User: How can a binder grip a set of strands where small hydrophobic side chains lie among lysines and acidic residues? The target is a bacterial DUF2442 domain-containing protein, and the binder is a nanobody.

Target: MLLEVKSAKYDKKYRIALCFNDGYEAMIDLENILMNESRSVFQPLRSQEYFKTFSVKFNTICWDNEADFAPEFLYDLAKNSSLRR

Starting nanobody: QVQLVESGGGLVQAGGSLRLSCAASGIDFSRSWLAWYRQDPGKQRALVARIFTAGFVTYDDSVKGRFTISRDNAKNTVHLQMNSLKPEDTAVYYCNAFGLSSNEDYWGQGTQVTVSS

This is the structural model for those sequences.
């Protein structure tokens, strides 16, 4: 089954509300991912002003600099996130 | 077509309570995320509380334990119960709906909350 991000809303800092095509809703926090990521395409996302400019394209969250995350990665992050509790 | 109408704002003494209400029309309410935002002069709107379609809720840390968001899908209303109010809670509060089918935000016109010391 192909997972897809259907909807996303910026919360604050590096937190995004997501809804997947199976109806699963969650709040994710990408702070630790971004602060430990060395690939150059992800470095601008450390700026909260740039981070919040994402949009839903190609069934996931994307930035204009072509950074994105696989829907499966986001789903796993959401399932393991303590912010849901 | 879409309308969000807030009510319940006003002036209250510190330590008091207010209940904000928002009536929605023209949207698929049960398929929308509902939220309350606040806006301080010269700043962007900031999320205060959100309630998801399944009833999961999130709060800004500054209001946890004092504010409660709730929704009534039968009446198409969302509420913010504001207890133990502080002067720093003074702001314009906005009702927000985000439609999961449309991926669009809808906003109310805002209601002023003023907490005096």

Expert: It has to cover nonpolar surface while leaving charged groups with water or a partner. All structures and outcomes here are model predictions, not experimental results. Numbering is sequential along each chain, with no antibody scheme. Each trial mutates the nanobody baseline, meaning the best design so far.

User: What does tyrosine in place of Asp105 do in CDR3?

Expert: Predicted affinity is far lower. Asp105 forms a salt bridge with target Lys9, and the variant has no reliable pose. A bulky ring may fit poorly beside that lysine.

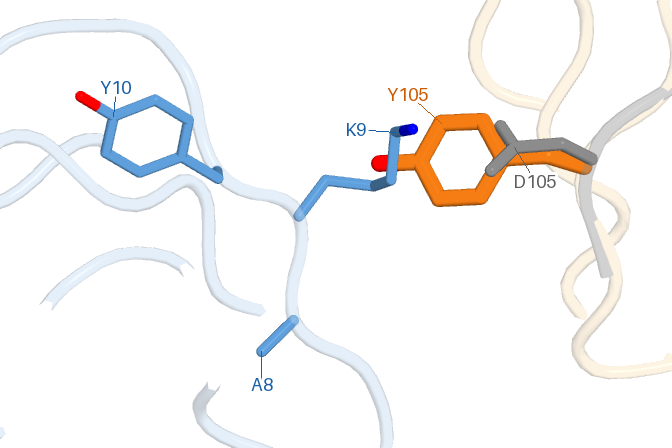
Tyrosine (orange) in place of Asp105 (gray), overlaid on the baseline pose, with target Ala8, Lys9 and Tyr10 (blue). Here and below, any dashes link polar atoms that lie close in one sampled model; a bond that most other predictions lack is treated as absent in the text.

User: And aspartate in place of Arg50, with glutamate in place of Phe98?

Expert: The pair is predicted to diminish binding greatly. In the baseline, CDR2's Arg50 only grazes the target, while CDR3's Phe98 rests against target Lys9. The variant cannot be placed confidently. Burying two carboxylates may cost more than nearby lysines repay.

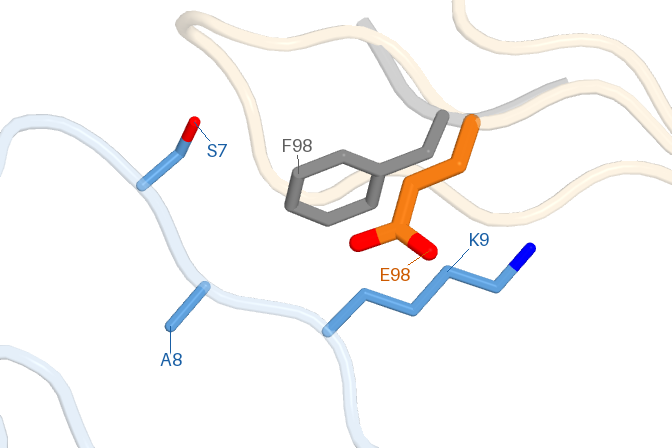
Glutamate in place of Phe98, beside target Ser7, Ala8 and Lys9.

User: What about asparagine in place of Ala54, in CDR2?

Expert: It comes out ahead in the prediction and becomes the baseline. Ala54's backbone hydrogen bond to target Glu25 gives way to glancing contacts with target Glu25 and Arg85, while binder Trp33 gains packing against that glutamate. These contacts do not clearly explain the gain.

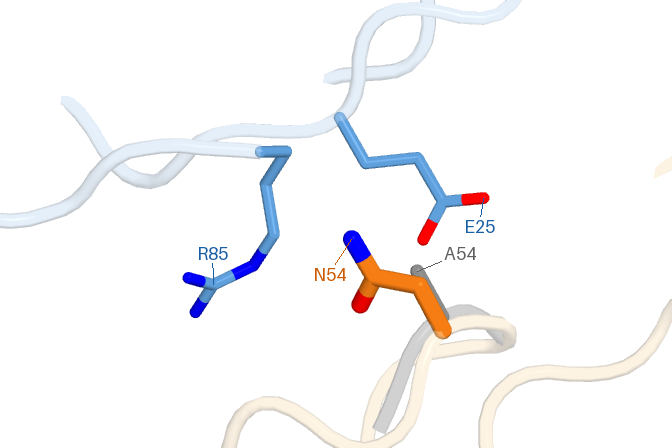
Asparagine in place of Ala54, with target Glu25 and Arg85.

User: Tyrosine in place of Arg50, with arginine in place of Phe56?

Expert: Predicted affinity is much lower. Tyr50 lies against target Ala17 and Met27, and position 56, also in CDR2, trades packing on target Arg85 for a hydrogen bond to the target's Glu25 backbone. Binder Phe52, Thr58 and Leu100 lose nonpolar contacts, which may outweigh these additions.

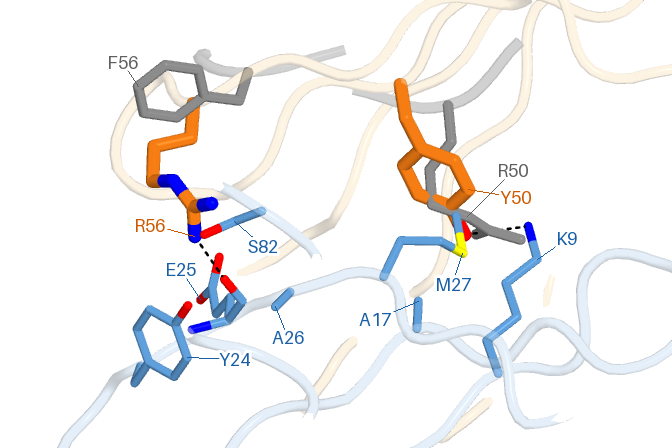
Tyrosine in place of Arg50 and arginine in place of Phe56, near target Ala17, Glu25 and Met27.

User: Leucine in place of Phe52, with serine in place of Thr58?

Expert: Together these CDR2 mutations are predicted to boost binding, and both are kept. Position 52 shifts from target Ala17 to Met27, still touching Glu25 and Ala26. Ser58 retains contact with target Met27 and adds a hydrogen bond to target Asp11. Binder Arg50 and Asn54 gain bonds to the target backbone, so smaller side chains may let the loop settle better.

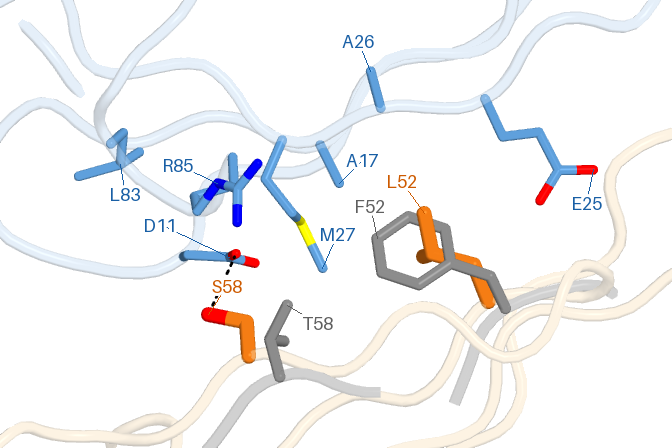
Leucine in place of Phe52 and serine in place of Thr58, near target Asp11, Ala17, Glu25 and Met27.

User: Tryptophan in place of Asn54, with glycine in place of Leu100?

Expert: This variant comes out behind in the prediction. Trp54 packs against target Glu25 and Ala26 but gives up asparagine's hydrogen bond. In CDR3, Gly100 bonds through its backbone to target Ser7 but loses leucine's packing on target Cys19. Either loss could matter.

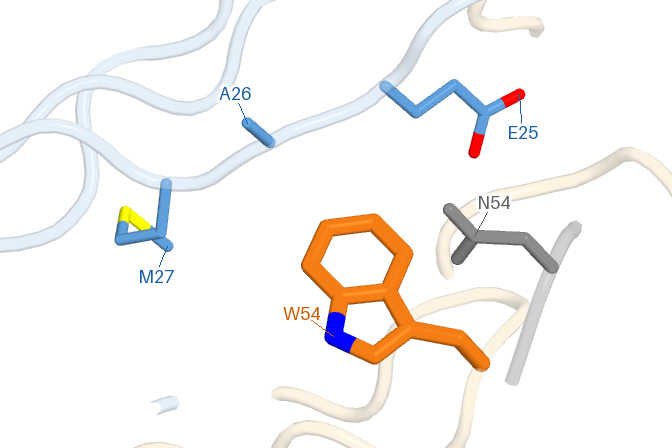
Tryptophan in place of Asn54, beside target Glu25, Ala26 and Met27.

User: How about tyrosine in place of Arg50, with serine in place of Asn103?

Expert: Predicted affinity is far lower, and no dependable pose emerges. In the baseline, Arg50 forms a salt bridge with target Asp11, and CDR3's Asn103 hydrogen-bonds to target Ser7 and the Lys6 backbone. Tyr50 again accompanies a large drop, suggesting an awkward ring, though neither trial isolates it.

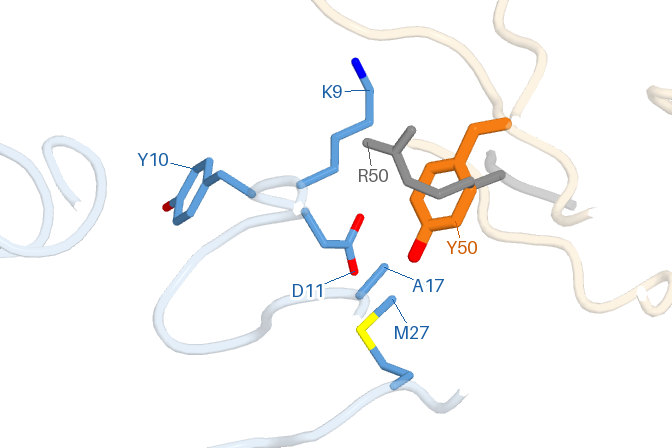
Tyrosine in place of Arg50, near target Lys9, Tyr10, Asp11 and Met27.

User: Leucine in place of Arg50, with isoleucine in place of Phe56?

Expert: Predicted affinity is higher, making this the baseline. Leu50 gives up arginine's polar bonds and leans on target Lys9, while Ile56 only brushes target Met27, where phenylalanine packs. Binder Tyr37 gains a hydrogen bond to target Lys9, and binder Leu52 reaches target Ala17. Leucine plausibly suits the lysine's hydrocarbon stem while removing a nearby positive charge.

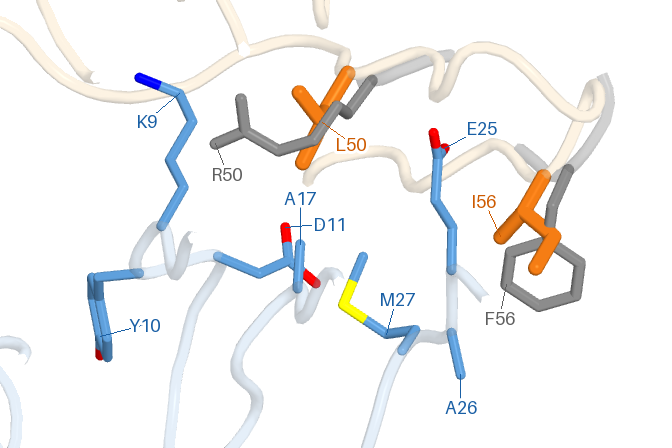
Leucine in place of Arg50 and isoleucine in place of Phe56, near target Lys9, Asp11 and Met27.

User: Asparagine in place of Leu52, with glutamine in place of Phe98?

Expert: The pair comes out far behind in the prediction, with no trustworthy pose. In the baseline, Leu52 covers target Ala17 and Phe98 lies along target Lys9. Polar amides are probably poor substitutes against these hydrocarbon surfaces, though their separate effects are unknown.

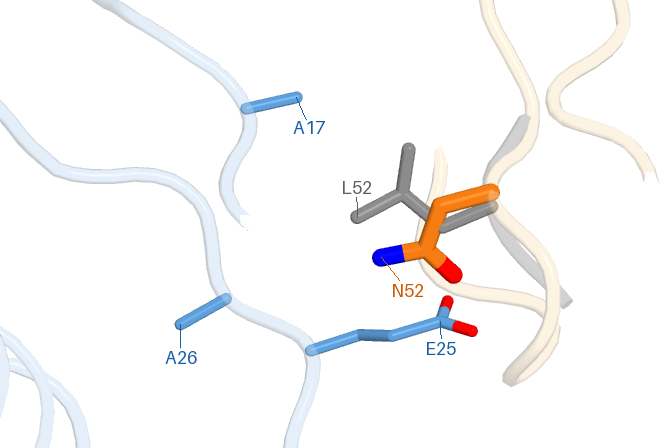
Asparagine in place of Leu52, overlaid on the baseline pose, with target Ala17, Glu25 and Ala26.

User: What does isoleucine in place of Asn96 do?

Expert: It is predicted to diminish binding. Asn96, in CDR3, hydrogen-bonds to target Lys9, whereas isoleucine finds no lasting contact. Binder Tyr37 and Leu50 also lose that lysine, suggesting that asparagine helps position it.

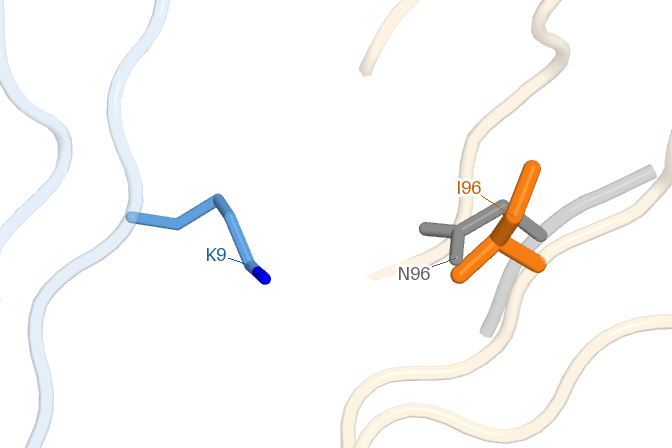
Isoleucine in place of Asn96, with target Lys9.

User: And histidine in place of Trp33, with arginine in place of Asn96?

Expert: Predicted affinity is much lower, and the pose is uncertain. CDR1's Trp33 spans target Ser7 to Lys9 and Ala17 to Cys19, and hydrogen-bonds to target Glu25. Histidine would cover less, while arginine would replace a partner of target Lys9 with a like charge.

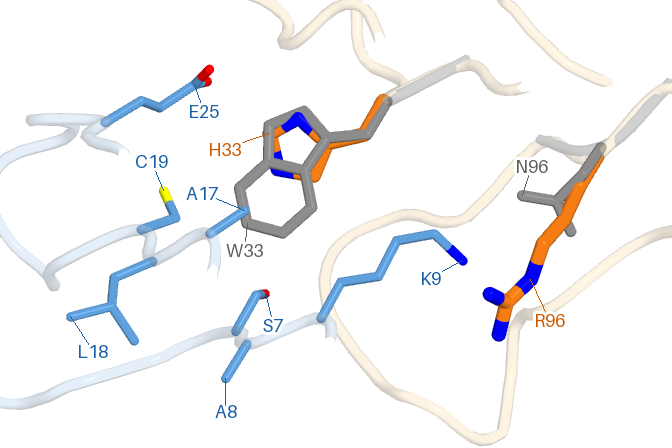
Histidine in place of Trp33 and arginine in place of Asn96, overlaid on the baseline pose, near target Lys9, Ala17, Cys19 and Glu25.

User: Phenylalanine in place of Trp33, with serine in place of Leu100?

Expert: These mutations are predicted to diminish binding. Phe33 still touches target Lys9, Ala17 and Glu25 but lacks tryptophan's reach and hydrogen bond. Ser100 keeps contact with target Cys19 and adds a backbone bond to target Ser7, while binder Asn103 loses its hydrogen bonds. The smaller ring may account for part of the drop.

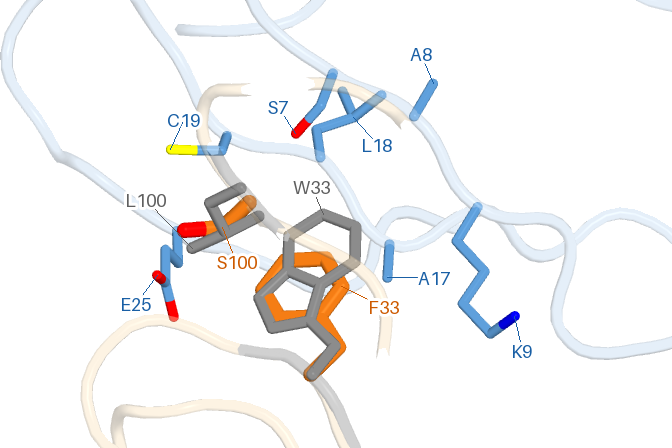
Phenylalanine in place of Trp33 and serine in place of Leu100, near target Ser7, Lys9, Cys19 and Glu25.

User: What about arginine in place of Ser58?

Expert: Predicted affinity is lower. Serine's hydrogen bond to target Asp11 becomes a salt bridge, but the new charge sits near target Arg15. Binder Leu52 loses target Ala17, and binder Tyr59 and Asp61 lose target Lys12. Repulsion and bulk may outweigh the bridge.

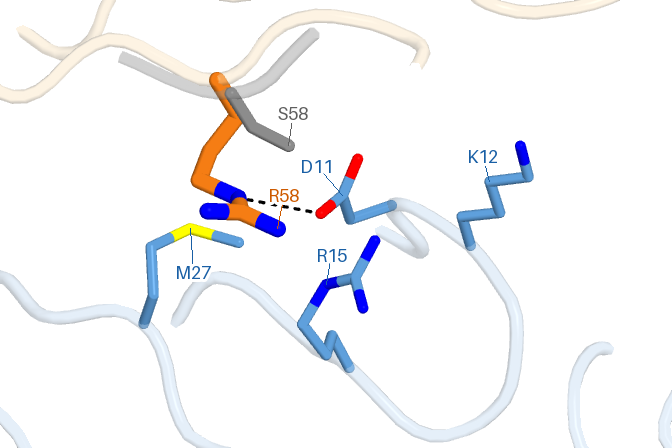
Arginine in place of Ser58, with target Asp11, Lys12, Arg15 and Met27.

User: Proline in place of Leu52, with isoleucine in place of Thr53?

Expert: This CDR2 variant comes out far behind in the prediction. Position 52 leaves target Ala17 for Glu25. Ile53 keeps its backbone bond to that glutamate but loses threonine's side-chain bond and packing. Proline may also distort the loop.

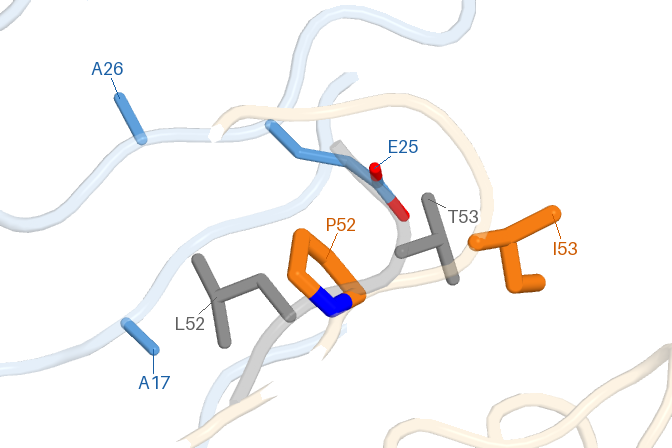
Proline in place of Leu52 and isoleucine in place of Thr53, beside target Ala17, Glu25 and Ala26.

User: And phenylalanine in place of Ile56?

Expert: Predicted affinity is about the same, so Ile56 stays. Phenylalanine turns a light touch on target Met27 back into packing, with no evident benefit. This reversal points to Leu50 as the source of the earlier joint gain.

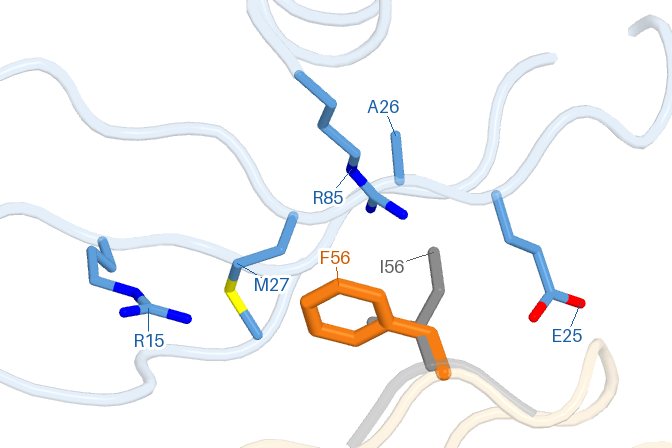
Phenylalanine in place of Ile56, near target Glu25, Ala26 and Met27.

User: What does glutamine in place of Asp105 do?

Expert: It comes out roughly level in the prediction, and Asp105 stays. A hydrogen bond to target Lys9 replaces the salt bridge. The charge seems dispensable, so tyrosine's poor showing more likely reflects its shape.

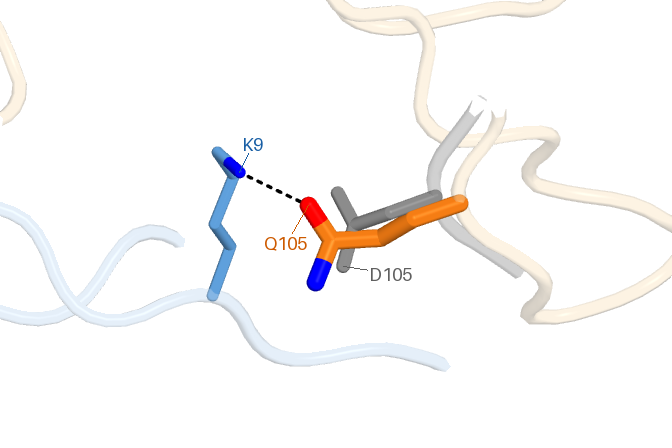
Glutamine in place of Asp105, with target Lys9.

User: Aspartate in place of Ser101, with threonine in place of Ser102?

Expert: Predicted affinity is essentially unchanged, and neither mutation is kept. These CDR3 positions make no persistent target contact before or after, which probably explains their tolerance.

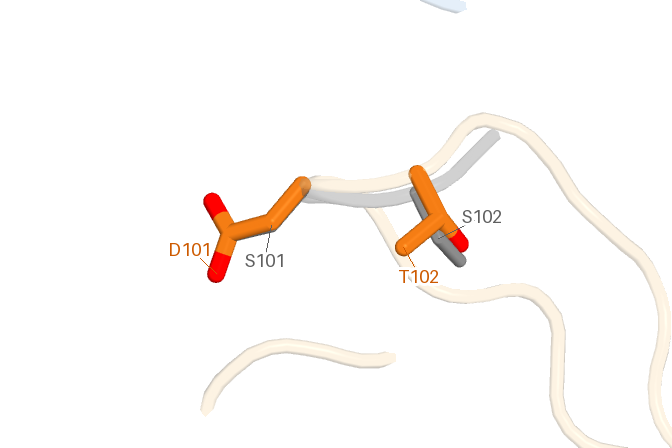
Aspartate in place of Ser101 and threonine in place of Ser102, with no target residue close enough to draw.

User: Which design is best overall?

Expert: It is the baseline carrying Leu50, Leu52, Asn54, Ile56 and Ser58, all in CDR2. Its predicted affinity is far higher than the starting nanobody's, and its interface is modelled with confidence.

Final nanobody: QVQLVESGGGLVQAGGSLRLSCAASGIDFSRSWLAWYRQDPGKQRALVALILTNGIVSYDDSVKGRFTISRDNAKNTVHLQMNSLKPEDTAVYYCNAFGLSSNEDYWGQGTQVTVSS

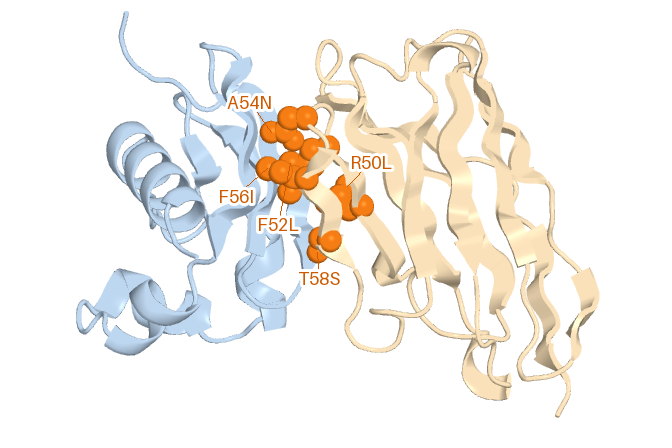
The final complex, with the target pale blue, the binder pale orange and side chains that differ from the start as orange spheres.

User: What does this target want from a binder?

Expert: The predictions favor surrounding target Lys9 with nonpolar side chains at binder positions 50 and 98 and hydrogen-bond acceptors at 37, 96 and 105. They favor tryptophan at 33 across the strands, leucine at 52 over target Ala17, and small polar residues at 53 and 54 for target Glu25 and at 58 for target Asp11. Several of these preferences rest on paired mutations. Positions 56, 101 and 102 tolerate the changes tried.

The predictions disfavor tyrosine at 105, isoleucine at 96 and arginine at 58. Less directly, they argue against tyrosine at 50, a smaller ring at 33, proline at 52 and polar replacements for the nonpolar contacts at 52 and 98.